# Designing a nanobody against an AA1-like domain-containing protein

The target, an AA1-like domain-containing protein: MQFTTPLFLLAAAASTASGYVIQVFTDSGCKGNSQQFNVYDNTCHTTGQTVGYRSFQVKAYGAGRQRAGFFQSATGCNALAGTWNDYWADGGSDSFKKDRCIEVGFSASSFGSRSA

The starting nanobody, numbered sequentially along its chain: DVQLVESGGGSVQAGGSLRLSCAASGKTSSIDIMGWFRQAPGKEREGVAAGETDDGYTYYADSVKGRFTVSLDNAENTVYLQMNSLKPEDTALYYCAAVLKRPSEDGPPGRWAYWGQGTQVTVSS

Predicted complex (target, then binder):
């Protein structure tokens, strides 16, 4: 009988760049279906749905100089197809604040983050 | 105000390459994004590629990824589009465009505020 010791490599979470955390809502006024996301820097979330998000609440700020972006484009977090809004996600912006309902201003089909 | 002037258009056979240039003048320090759009006859204008002036981040339409490369020269306020492996469906009038830095996060959503006159690219089969 052989006992094989599993070699467990601890992958250090390379999450030194904290992401911002938001709850997104399908309707204006933080109404309708919602979901929470931890949006790590240099990531993009595209919706798998035909209905995008129109409002959100900030649950946690991101790293210094982290940008939060909301895009009408369904193909990626960029300005090539439609309109967008972006914010400083690090707590230094009056427009990106915890415990408020924030209107995107359109139906966002993608949102994400980049380092500035 | 910002003025944008494209150059480098022309005719090439399929599989060929072209390089477009767009020089910005005026209040160029207010530019946030420079990029390229195209419009073929009878079709809607579509975004092709863009680059952000401050951090150099670039992005592309799916139809051109791997074939086109956008780059910025901030010292010359110029954006380039290197177009490789050209196809007849790339035939279009190519416009340079710019997004200004938003004065406030409470203002209107971002938009392409300035446009060049366009430069024609024709790819023959």
């Amino acid at each position: 009988m052989q006992f094989t010791t599993p070699l467990f490599l601890l992958a250090a979470a390379a999450s030194t760049a904290s992401g911002y955390v938001i709850q997104v809502f399908t309707d204006s006024g933080c109404k309708g279906n919602s979901q929470q996301f931890n949006v790590y820097d240099n990531t993009c979330h595209t919706t798998g749905q035909t209905v995008g998000y129109r409002s959100f609440q900030v649950k946690a700020y991101g790293a210094g100089r982290q940008r939060a972006g909301f895009f009408q484009s369904a193909t990626g977090c960029n300005a090539l197809a439609g309109t967008w809004n972006d914010y400083w996600a690090d707590g230094g912006s009056d427009s990106f604040k915890k415990d408020r309902c924030i209107e995107v201003g359109f139906s966002a089909s993608s949102f994400g983050s980049r380092s500035a | 105000d910002v003025q944008l002037v494209e150059s480098g258009g022309g005719s090439v056979q399929a599989g060929g390459s072209l390089r477009l240039s767009c020089a910005a003048s005026g209040k160029t320090s207010s530019i946030d994004i420079m990029g390229w759009f195209r419009q073929a006859p009878g079709k809607e204008r579509e975004g092709v590629a863009a680059g952000e002036t401050d951090d150099g981040y670039t992005y592309y339409a799916d139809s051109v990824k791997g074939r086109f490369t956008v780059s910025l020269d901030n010292a010359e306020n110029t954006v380039y589009l290197q177009m490789n492996s050209l196809k007849p469906e790339d035939t279009a009038l190519y416009y340079c465009a710019a997004v200004l830095k938003r004065p406030s996060e409470d203002g209107p959503p971002g938009r392409w505020a300035y446009w060049g006159q366009g430069t024609q690219v024709t790819v023959s089969s």

All structures and binding effects described here are computed predictions, not measurements.

1. Asp106Gly, in the binder's CDR3 loop, gives a predicted gain and is carried forward. The aspartate hydrogen-bonds to target Ser95, whereas glycine only grazes that patch. In exchange, the backbones of binder Glu105 and Gly107 form hydrogen bonds to target Ser95 and Asn85, respectively. Removing the side chain probably lets the loop settle closer.

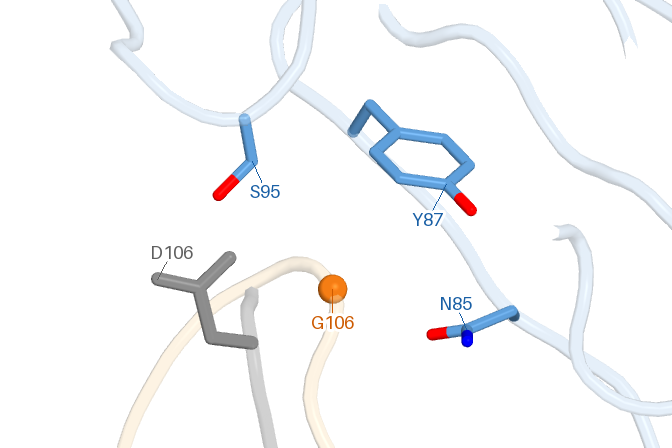
Asp106Gly near target Asn85, Tyr87 and Ser95, with the old side chain gray, the new residue orange and target residues blue. Dashes in these pictures mark polar contacts in a single prediction; a bond that most other predictions lack is treated as absent in the text.

2. Val99Tyr, in CDR3, brings a large predicted loss, so valine stays. Both side chains rest against target Trp84, but with tyrosine present, Trp84 loses its packing with binder Trp112 and its backbone hydrogen bond with binder Gly110. The bulkier ring seems to crowd out its neighbours.

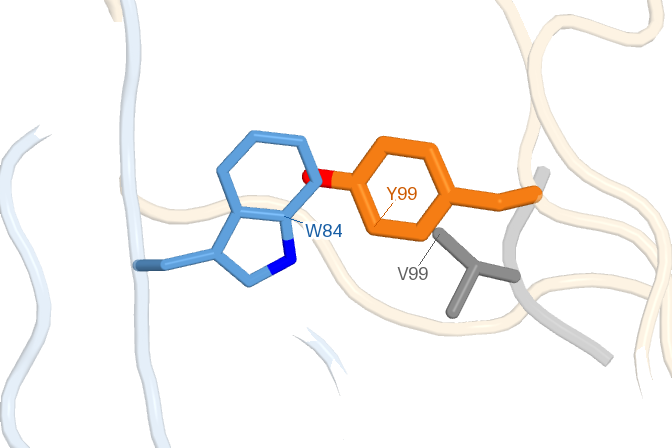
Val99Tyr beside target Trp84.

3. With Gly110Asp, in CDR3, the modelled interface deteriorates sharply, and the mutation is dropped. The glycine backbone hydrogen-bonds to target Thr83 and Trp84, while aspartate finds no lasting partner. The nanobody shifts, and its Glu105 lets go of target Tyr87 and Trp88. Repulsion from nearby target Asp86 is a plausible cause.

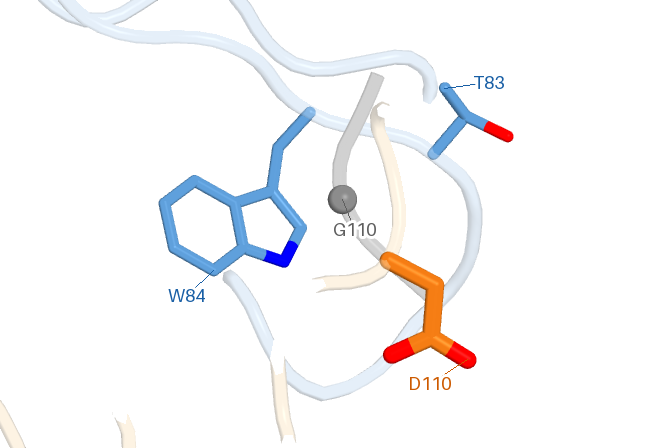
Gly110Asp with target Thr83 and Trp84.

4. Glu105Asp, in CDR3, improves the modelled interface and joins Asp106Gly in the best design so far. Like glutamate, aspartate lies against target Tyr87 and Trp88 and hydrogen-bonds to target Ser93 and the Trp88 backbone. Here it gives up a salt bridge to target Arg67 but adds a side-chain hydrogen bond to target Ser95. The shorter acid appears to fit these polar groups more closely.

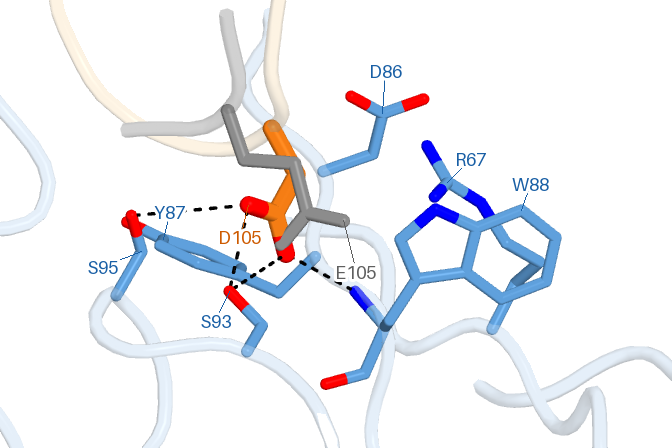
Glu105Asp among target Arg67, Asp86, Tyr87, Trp88, Ser93 and Ser95.

5. Gly106Leu produces a large predicted loss and is discarded. In the best design so far, this glycine makes a backbone-to-backbone hydrogen bond with target Asp86. Leucine holds no stable contact, and the bond from binder Gly107 to target Asn85 also disappears. The loop probably has little room for a side chain here.

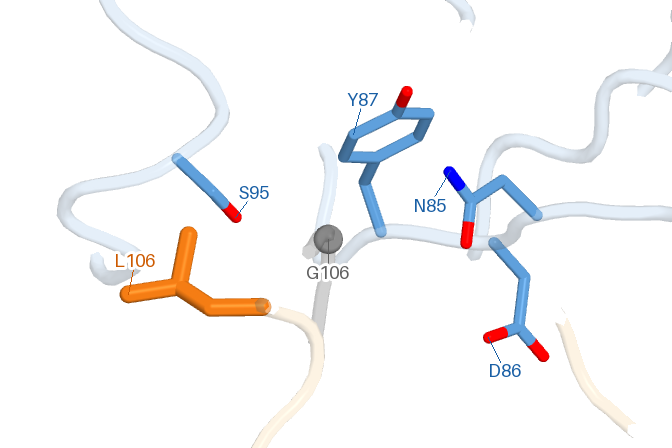
Gly106Leu with target Asn85, Asp86, Tyr87 and Ser95.

6. After Asp105Gln, the modelled interface deteriorates greatly, so aspartate remains. Its hydrogen bonds to target Trp88, Ser93 and Ser95 give way to faint contact with Trp88 and Ser93. Glutamate is about as long as glutamine yet engages this site, which suggests that the missing negative charge matters more than the added length.

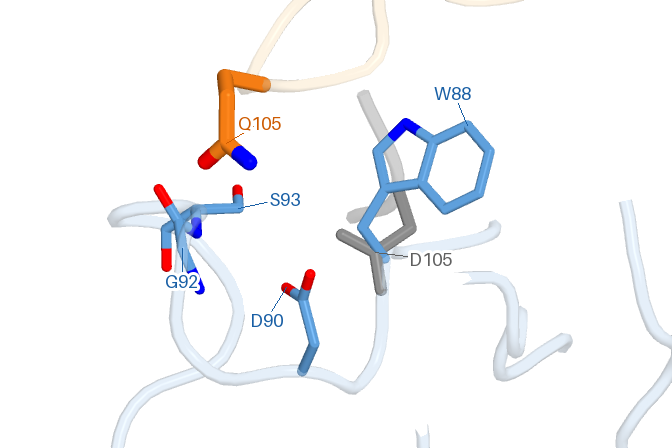
Asp105Gln near target Trp88, Asp90, Gly92 and Ser93, with the old binder laid onto the new pose.

7. Arg102Gly, in CDR3, leads to a large predicted loss and is not kept. Arginine forms a salt bridge with target Asp86 and a hydrogen bond with target Asn85, whereas glycine merely brushes target Trp88. Binder Asp105 also loses its hold on target Tyr87 and Trp88, so the arginine may help anchor the surrounding loop.

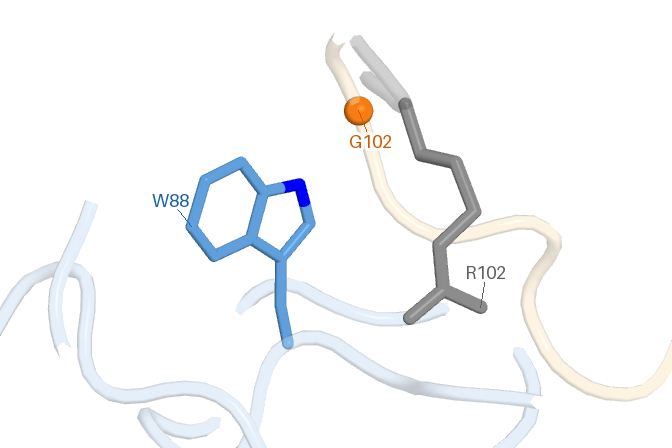
Arg102Gly near target Trp88, with the old binder superimposed on the new pose.

8. Asp55Gly/Gly110Arg, spanning CDR2 and CDR3, leaves predicted binding about unchanged, and neither mutation is adopted. Binder position 55 loses its salt bridge to target Arg114. Binder Arg110 gains one to target Asp86 and leans on target Trp84 while keeping the backbone bond to it. The effects may cancel, but neither mutation is tested alone.

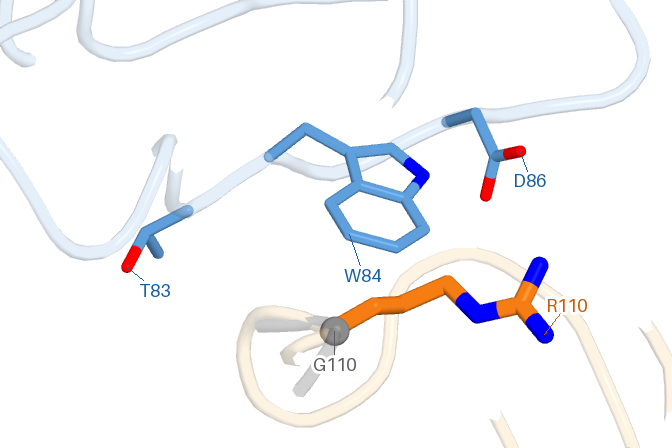
Gly110Arg with target Thr83, Trp84 and Asp86.

9. Gly107Ser, in CDR3, gives a predicted loss, and glycine stays. Its backbone hydrogen bond to target Asn85 fades to a glancing contact, although binder Gly106 picks up a bond to that residue. Binder Asp105 loses its side-chain bond to target Ser95, and binder Pro109 leaves target Thr83. Glycine may allow a loop shape that serine disfavors.

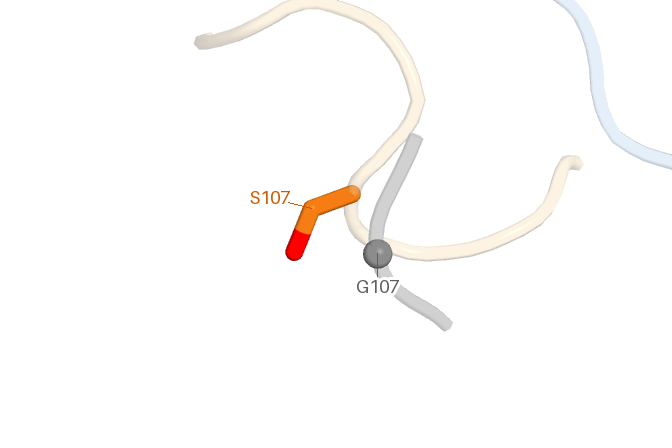
Gly107Ser, with no target residue near enough to be drawn.

10. With Tyr57His, in CDR2, the modelled interface deteriorates, so tyrosine is retained. Either ring sits against target Arg114, and the only contact lost lies elsewhere, between the binder Asp105 side chain and target Ser95. The contacts do not clearly explain this result.

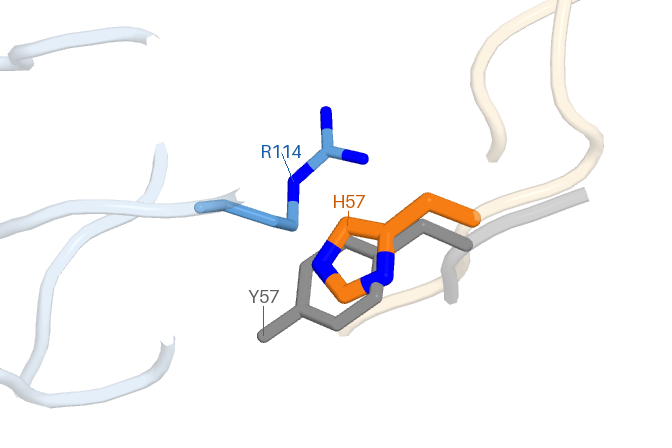
Tyr57His beside target Arg114.

11. Gly106His results in a large predicted loss and is set aside. The histidine backbone hydrogen-bonds to target Ser95, but glycine's bond to target Asp86 is gone, as is the bond from binder Gly107 to target Asn85. Aspartate, leucine and histidine differ chemically yet all trail glycine, pointing to a need for space or backbone flexibility.

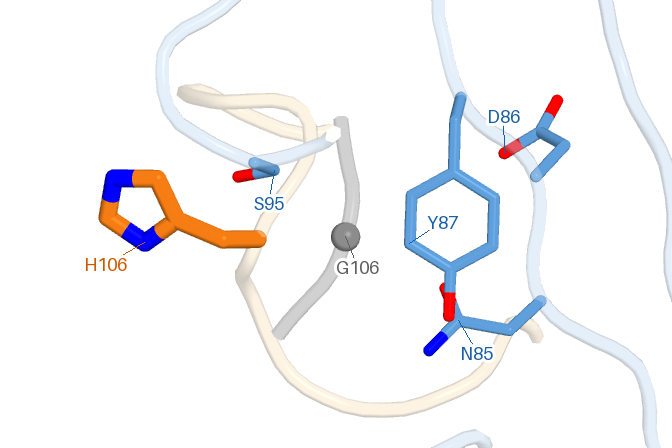
Gly106His with target Asn85, Asp86, Tyr87 and Ser95.

12. Under Arg111Gly/Trp112Tyr, both in CDR3, the modelled interface deteriorates severely, and the pair is dropped. Tyrosine preserves tryptophan's hydrogen bond to the backbone of target Ala79, but not its packing against target Ala79 and Trp84. Binder position 111 loses only a marginal contact with Trp84. The smaller ring is the likelier cause, although this design cannot separate the mutations.

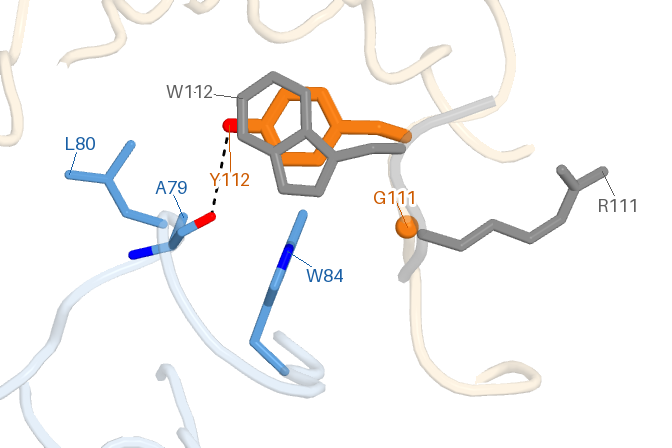
Arg111Gly/Trp112Tyr with target Ala79, Leu80 and Trp84.

13. Arg102Ser causes a large predicted loss, so arginine stays. Serine has no persistent contact with the target, forfeiting the links to target Asn85 and Asp86. Together with the glycine result, this suggests that the position needs arginine's reach, its positive charge or both.

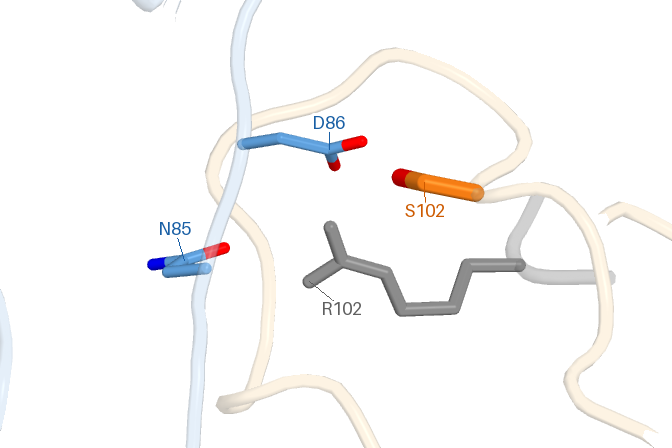
Arg102Ser with target Asn85 and Asp86.

14. Gly110Leu/Arg111Asp is roughly neutral for predicted binding, and the best design so far stands. Leucine keeps the backbone bond to target Trp84 and adds packing against it. The hydrogen bond to target Thr83 passes from binder position 110 to Asp111. At least in this pairing, position 110 has room for a sizeable side chain.

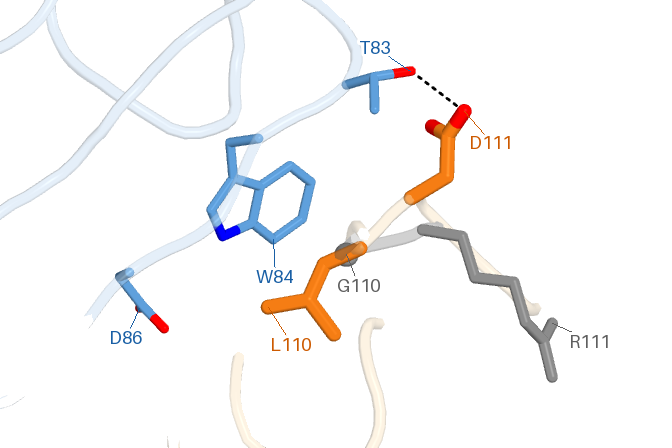
Gly110Leu/Arg111Asp with target Thr83, Trp84 and Asp86.

15. Glu52Tyr/Gly110Pro, spanning CDR2 and CDR3, yields a predicted gain, and both mutations are kept. Tyrosine replaces glutamate's salt bridge to target Arg114 with packing, while binder Asp54 gains a bridge to that arginine and binder Tyr57 loses contact with it. Proline trades glycine's backbone hydrogen bonds for packing against target Trp84 and Asn85, and may stiffen the loop. Neither mutation can be credited alone.

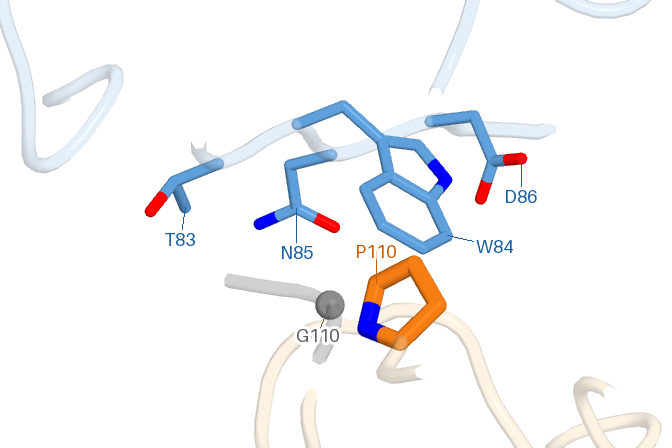
Gly110Pro with target Thr83, Trp84, Asn85 and Asp86.

The best design overall is design 15, which carries Glu52Tyr/Glu105Asp/Asp106Gly/Gly110Pro. It shows a large predicted gain over the starting nanobody, and its interface is modelled with confidence.

Its sequence: DVQLVESGGGSVQAGGSLRLSCAASGKTSSIDIMGWFRQAPGKEREGVAAGYTDDGYTYYADSVKGRFTVSLDNAENTVYLQMNSLKPEDTALYYCAAVLKRPSDGGPPPRWAYWGQGTQVTVSS

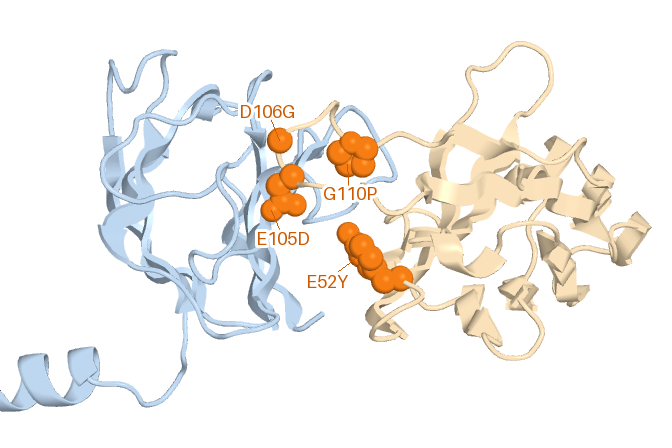
The whole final complex, with the target pale blue, the binder pale orange and side chains that differ from the start as orange spheres.

The predictions favor a binder whose CDR3 lies closely along the target strand from Trp84 to Trp88. Binder position 102 calls for a long, positive arginine to reach target Asn85 and Asp86. Binder position 105 prefers a short acid near target Arg67, Trp88 and Ser93, followed by glycines at 106 and 107. Target Trp84 is best served by the binder's compact Val99 and broad Trp112, with Pro110 alongside.

In CDR2, the predictions favor aromatic and acidic side chains around target Arg114: binder Tyr52 (tested only together with Pro110), Asp54 and Asp55, with tyrosine preferred to histidine at 57. They argue against giving the binder a bulky ring at 99, a small residue at 102, a neutral amide at 105, side chains at 106 or 107, an acid at 110 and, probably, a smaller ring at 112.